Scientist: An arginine stands out from a helix of the target, beside a stretch of hydrophobic side chains. The target is a PH domain-containing protein from Nitratifractor, possibly just one domain of it, and the binder is a 76-residue helical miniprotein.

Target: MIRRLKDKTLSRGLALALNSRIEKYGRILDLQLDSRNKRLELELLLNGETDPLQVQIENYEVREEAGHWYLLAKELKSSREWIDTLAREYLSQRPLEIPERYARMLKMVI

Starting binder: QNFSPELRRKARKLIEALENEDPDDIEGEVSEWIRERGGEEKEKKFNEIIEIVKEAFRVGDFSPEELLEEVVEEFQ

Colleague: That is the target's Arg12. Every structure and outcome we discuss is predicted by computer, not measured. Swaps are always in the binder, and each design is compared with the reference, the best so far.

Scientist: Binder Ile52 sits among target Leu5, Lys6, Met105 and Met108, Leu67 touches Leu5, and Glu74 hydrogen-bonds to Ile2's backbone. Would I52V/L67F/E74H tighten or loosen the grip?

Colleague: Loosen it, the prediction says. Val52 keeps those partners, but Phe67 and His74 disengage and binder Phe62 loses Leu5, which may explain it.

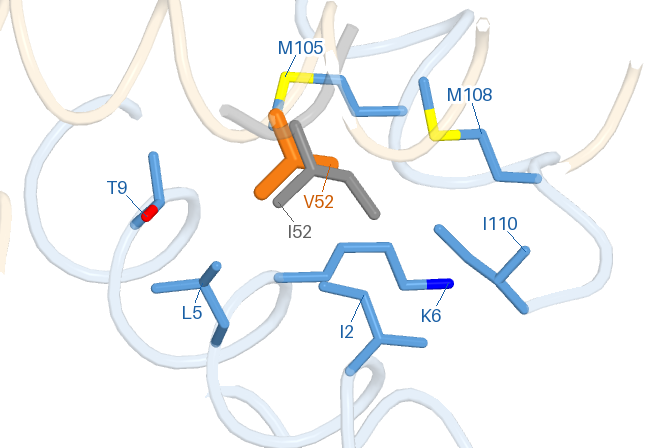
I52V near target Leu5, Lys6, Met105 and Met108, with the old side chain gray, the new one orange and target residues blue. Here and below, any dashes link polar atoms that lie close in one sampled model; the text follows the consensus of the predictions, so the two can differ.

Scientist: In the binder's third helix, Glu48 touches target Met108, Ile49 touches Ile2 and Ile110, and Glu55 pairs with Arg101 and hydrogen-bonds to Tyr102. Would binding be better or worse after E48K/I49P/E55F?

Colleague: Far worse, computationally, with no reliable placement of the binder. Proline may disrupt the helix, and phenylalanine cannot replace Glu55's polar bonds.

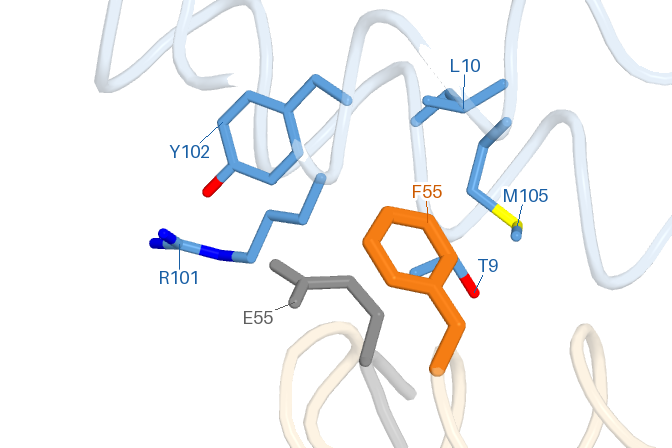
E55F near target Thr9, Arg101 and Tyr102.

Scientist: Does E55W/V59Q/E74M weaken or strengthen binding? Besides those two glutamates, it replaces Val59, which lies against target Thr9 and Arg12.

Colleague: It weakens predicted binding greatly, again leaving the arrangement uncertain. Losing both glutamates' polar bonds is a plausible cause.

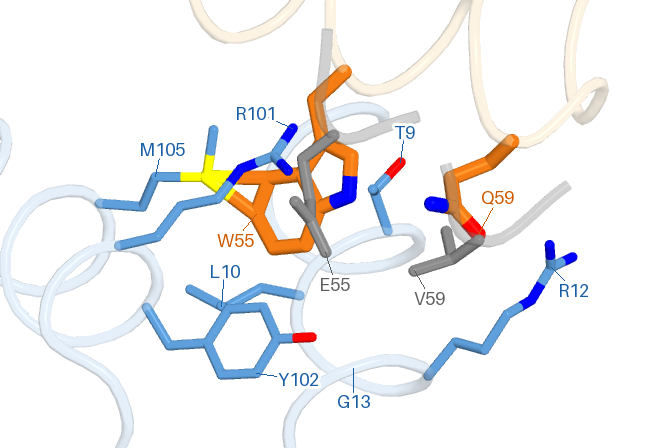
E55W/V59Q near target Thr9, Arg12, Arg101 and Tyr102.

Scientist: I50M/V59L/F62D changes Val59, the noncontacting Ile50, and loop residue Phe62, which touches target Leu5 and Lys8. A tighter or looser grip?

Colleague: Tighter, as modelled, so this becomes the reference. Asp62 forms a salt bridge with Lys8, Leu59 rests against Arg12, and Met50 stays uninvolved. An acid plausibly suits this basic patch, though no swap is isolated.

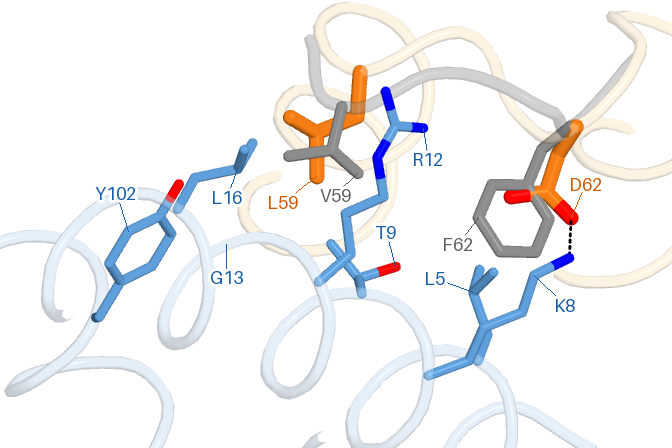
V59L/F62D near target Lys8, Thr9 and Arg12.

Scientist: Binder Ile49 and Ile52 now both touch target Ile2, and Glu51 pairs with Arg104 while touching Met105 and Met108. Better or worse after I49E/E51D/I52F?

Colleague: Much worse, by prediction. Glu49 pairs with Lys6 and Asp51 keeps Arg104, but Phe52 shifts from Ile2 and Leu5 toward Leu10 and Val109. Salt bridges apparently don't make up for disturbed hydrophobic packing.

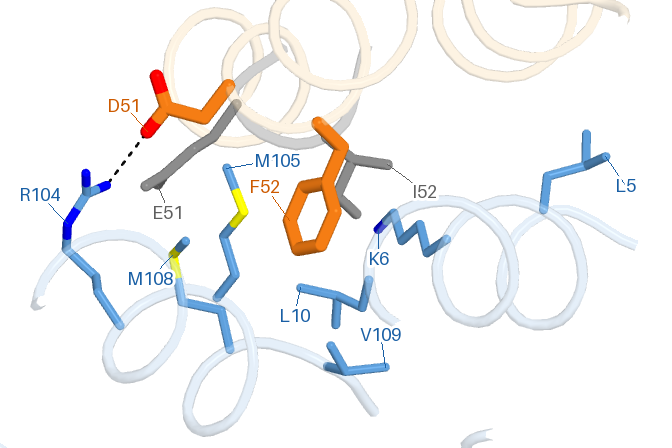
I52F/E51D near target Leu5, Leu10, Arg104 and Met108.

Scientist: Does P23I/E36K/E48L weaken or strengthen binding? Of those, only Glu48 contacts the target, at Met108.

Colleague: Neither; predicted binding is steady, and the reference stays. Leu48 adds Ile110, but binder Ala56 loses Leu5 and Glu70 loses its bond to Ile2, perhaps offsetting that.

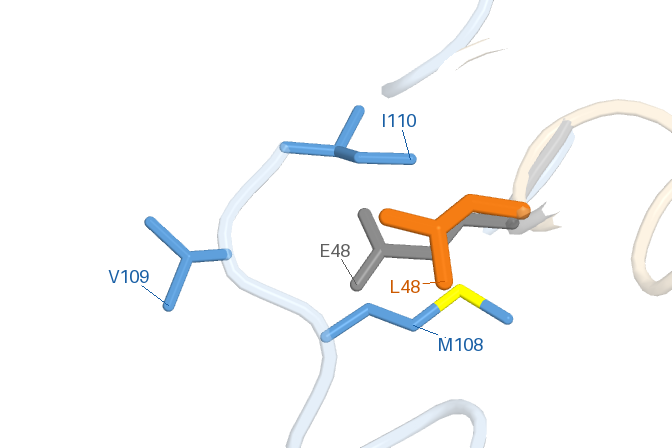
E48L near target Met108 and Ile110.

Scientist: K45P/E55T/D61L replaces Lys45, which grazes target Ile110, Glu55, which holds Arg101 and Tyr102, and Asp61, which pairs with Arg12. Would it tighten or loosen the grip?

Colleague: Loosen it, in the model. Thr55 and Leu61 still touch the target, but their salt bridges disappear, as does Glu51's, and Pro45 makes no contact. The target's arginines seem to want acidic partners.

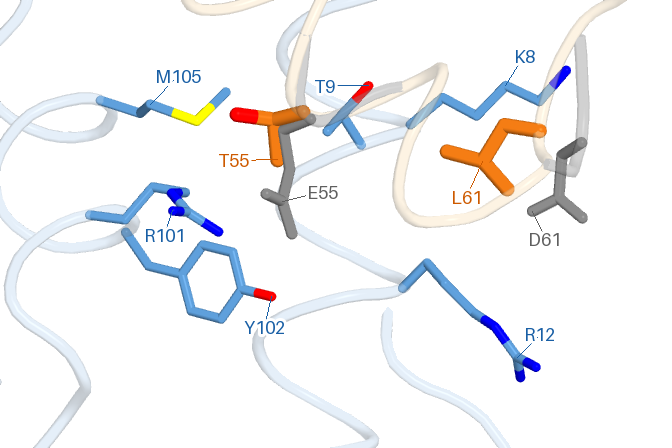
E55T/D61L near target Lys8, Arg12 and Arg101.

Scientist: Binder Glu48 touches target Met108, Leu59 touches Arg12, and Asp62 pairs with Lys8. Better or worse after E48A/L59V/D62F?

Colleague: Worse, we expect. Ala48 only brushes the target, Val59 loses the backbone hydrogen bond to Arg12, and Phe62 trades the salt bridge for packing. This undoes two earlier swaps, supporting their value, though Ala48 could contribute.

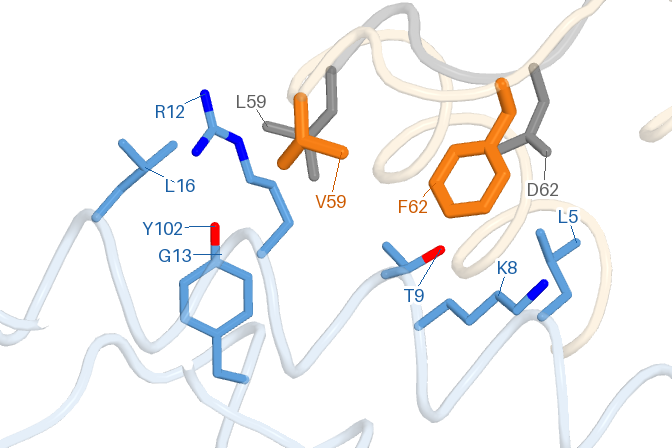
L59V/D62F near target Leu5, Lys8 and Arg12.

Scientist: Does E48S/E51R/A56T weaken or strengthen binding? It changes the residues facing target Met108, Arg104 and Leu5, respectively.

Colleague: It weakens it sharply, the prediction says. Ser48 still reaches Met108 and Thr56 hydrogen-bonds to Thr9, but binder positions 56 and 67 lose Leu5. Arg51 also faces Arg104, probably turning attraction into repulsion.

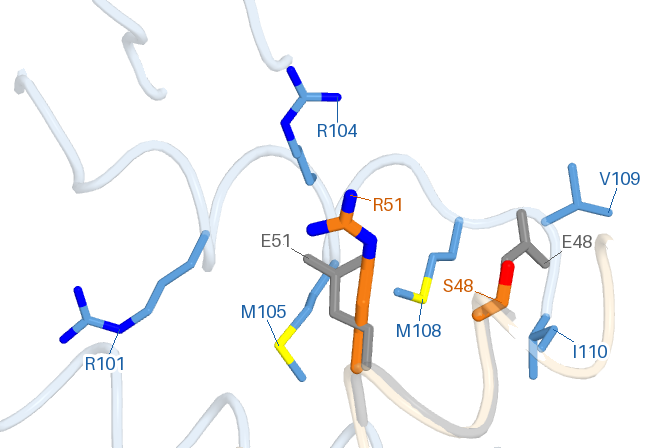
E51R/E48S near target Arg104, Met108 and Ile110.

Scientist: I49W/A56Q/D62Y puts larger residues where the binder meets target Ile2, Leu5 and Lys8. Tighter or looser?

Colleague: Looser, as computed. Trp49 keeps Ile2 and Gln56 hydrogen-bonds to Thr9, but Tyr62 finds no lasting partner and binder Ile52 loses Ile2. The missing Lys8 salt bridge may matter.

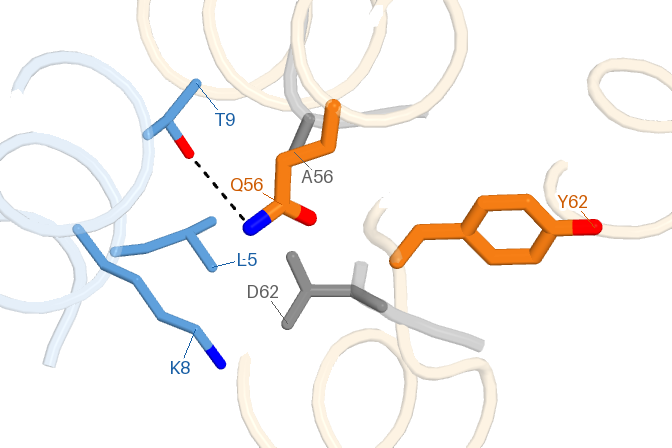
A56Q/D62Y near target Leu5, Lys8 and Thr9.

Scientist: Binder Ile49 and Ile52 cover target Ile2, while Arg58 sits close to the like-charged Arg101. Better or worse after I49K/I52F/R58E?

Colleague: Predicted to be far worse, with no dependable docking. Any benefit from Glu58 is hidden, perhaps because charge at 49 and bulk at 52 spoil the hydrophobic center.

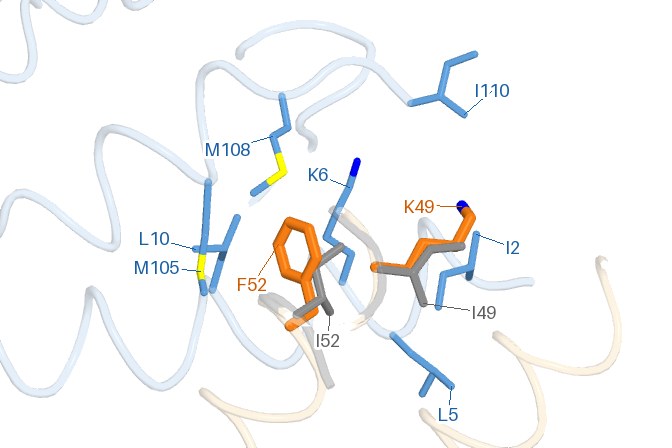
I52F/I49K near target Ile2, Leu5, Lys6 and Met108.

Scientist: The binder's own Lys10 and Arg12 make no target contact, while Glu70 hydrogen-bonds to the backbone of target Met1 and Ile2. Does K10Y/R12E/E70A weaken or strengthen binding?

Colleague: It weakens modelled binding. Ala70 merely skims Ile2 and Leu5, and binder Ala56 loses Leu5. The lost hydrogen bonds might matter, but the two distant swaps can't be excluded.

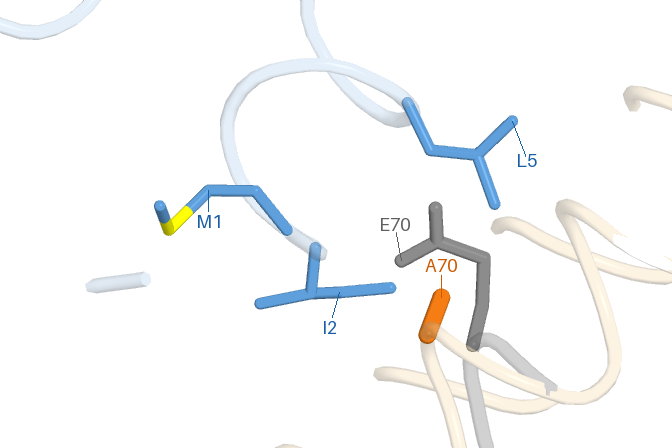
E70A near target Met1, Ile2 and Leu5.

Scientist: L59F/E70A/V71I changes Leu59 against target Arg12, Glu70 at the target's amino terminus, and the noncontacting Val71. Would it tighten or loosen the grip?

Colleague: Tighten it, by prediction, making this the new reference. Phe59 spreads across Thr9, Arg12, Gly13 and Leu16, while Ala70 and Glu69 touch Met1, and Ile71 stays uninvolved. Glycine's lack of a side chain plausibly leaves room for the ring. Glu70's hydrogen bonds appear dispensable here.

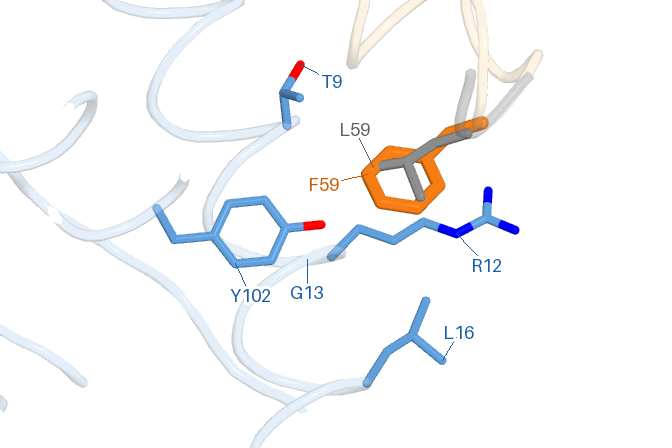
L59F near target Thr9, Arg12, Gly13 and Leu16.

Scientist: Better or worse after K10Y/I49V/F59L? That replaces the ring, the noncontacting binder Lys10, and Ile49 against target Ile2.

Colleague: Neither; predicted binding is similar, so the reference stands. Val49 keeps Ile2, and Leu59 keeps Thr9 and Arg12. Binder Glu51 and Ile52 gain packing with Arg104 and Met105, possibly compensating for the ring's lost reach.

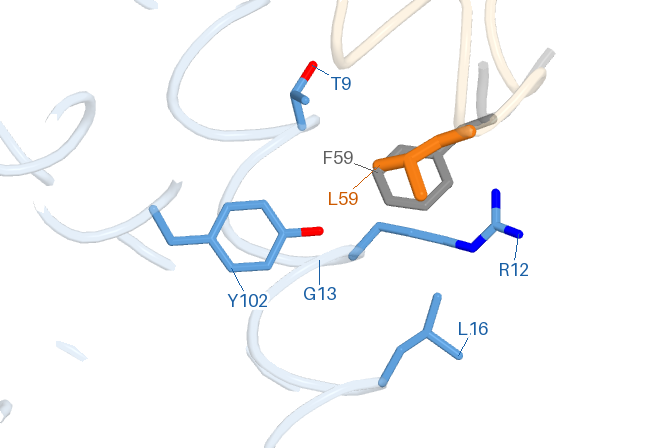
F59L near target Thr9, Arg12, Gly13 and Leu16.

Scientist: Does P5E/E48Q/F59L weaken or strengthen binding? Binder Pro5 has no partner, Glu48 touches target Met108, and Phe59 reaches from Thr9 to Leu16.

Colleague: It weakens it, computationally. Gln48 keeps Met108, but Leu59 now touches only Arg12, and binder Ala56 loses Leu5. Leucine may hold this patch less dependably.

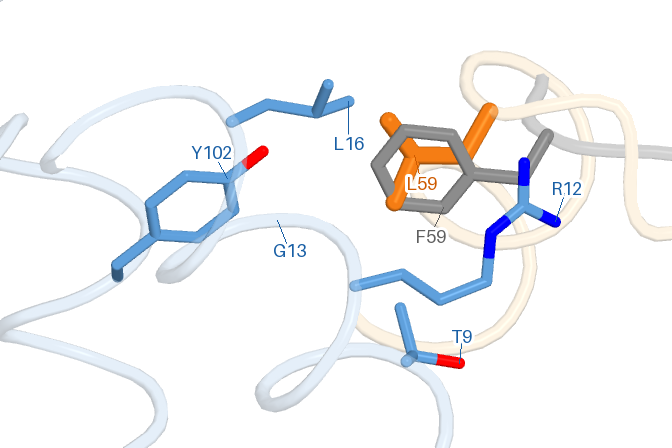
F59L beside target Arg12, with Thr9, Gly13 and Leu16.

Scientist: Binder Ile49 touches target Ile2, Phe57 has no partner, and Glu73 grazes Met1. Tighter or looser with I49V/F57N/E73K?

Colleague: Likely neither, the model says. Val49 retains Ile2 and Lys73 lies against Met1. A smaller hydrophobic residue seems sufficient at 49.

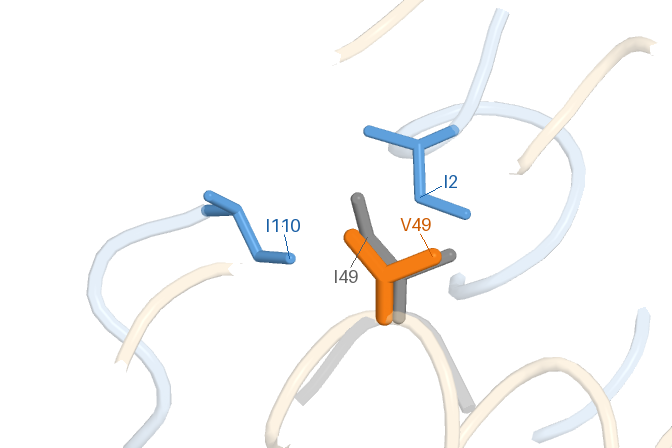
I49V near target Ile2 and Ile110.

Scientist: S31A/E48Q/E69M changes the noncontacting Ser31, Glu48 against target Met108, and Glu69 against Met1. Better or worse?

Colleague: Neither, it is expected to be similar. Gln48 and Met69 keep the same partners, suggesting neither contact needs a charge.

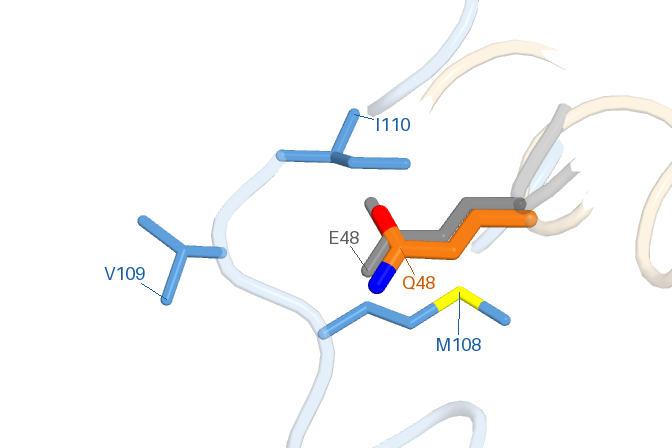
E48Q near target Met108, Val109 and Ile110.

Scientist: Does F59L/E69M/E73K weaken or strengthen binding? It replaces the ring over target Thr9 to Leu16 and both glutamates near Met1.

Colleague: It weakens predicted binding greatly. Leu59 holds only Arg12, Met69 and Ala70 lose Met1, and Ala56 loses Leu5. Each swap is tolerated in another design, so the combination may loosen both regions at once.

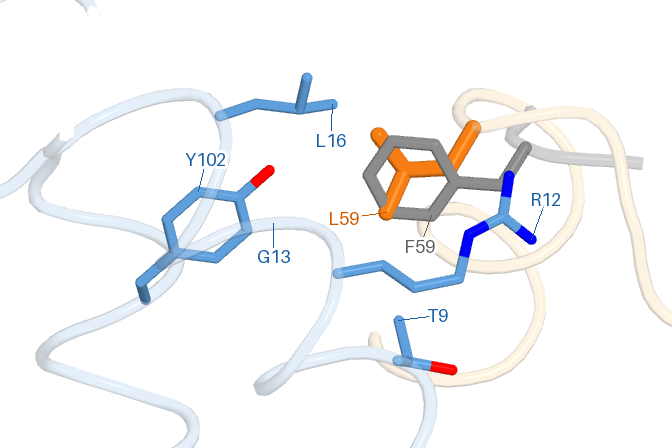
F59L with target Thr9, Arg12, Gly13 and Leu16.

Scientist: Binder Pro5 and Asn47 have no target partners, and Glu73 just brushes Met1. Would P5E/N47Y/E73K tighten or loosen the grip?

Colleague: Neither, as modelled. None of the new residues makes a lasting contact, so the interface probably changes little.

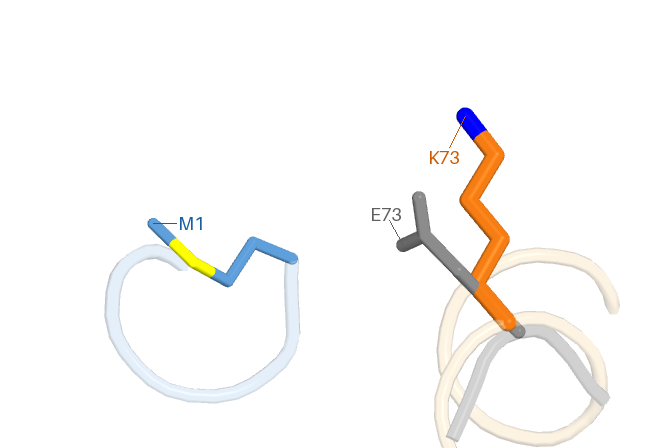
E73K near target Met1.

Scientist: Which design comes out best overall?

Colleague: The standing reference, carrying I50M/V59F/F62D/E70A/V71I relative to the start. It is predicted to bind far better, with a confidently modelled interface.

Final binder: QNFSPELRRKARKLIEALENEDPDDIEGEVSEWIRERGGEEKEKKFNEIMEIVKEAFRFGDDSPEELLEAIVEEFQ

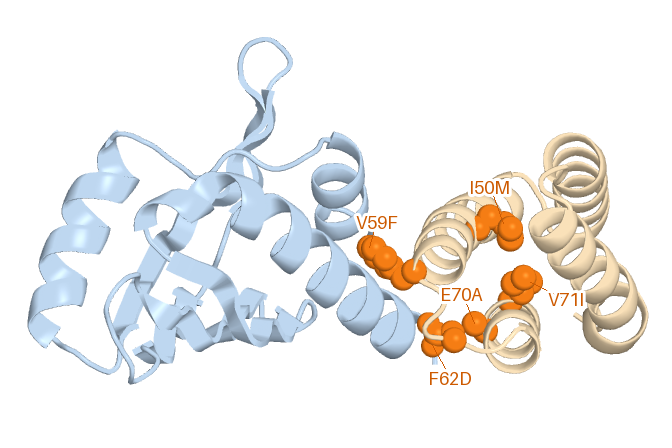
The whole final complex, with the target pale blue, the binder pale orange and side chains that differ from the start as orange spheres.

Scientist: So what does this target want from a binder?

Colleague: The predictions favor a compact hydrophobic center bordered by acids. Binder Ile52, Ala56, Leu67 and isoleucine or valine at 49 cover the patch around target Ile2, Leu5 and Met108. Phenylalanine at 59 spans Thr9 to Leu16, where leucine is less dependable. Binder Glu51, Glu55, Asp61 and Asp62 pair with target Arg104, Arg101, Arg12 and Lys8, respectively. Positions 48, 69 and 73 look more permissive.

Since swaps come in groups, individual blame remains an inference. Still, the predictions argue against charge or proline at 49, an aromatic at 52, larger polar residues at 56, and removing or reversing those four acidic charges.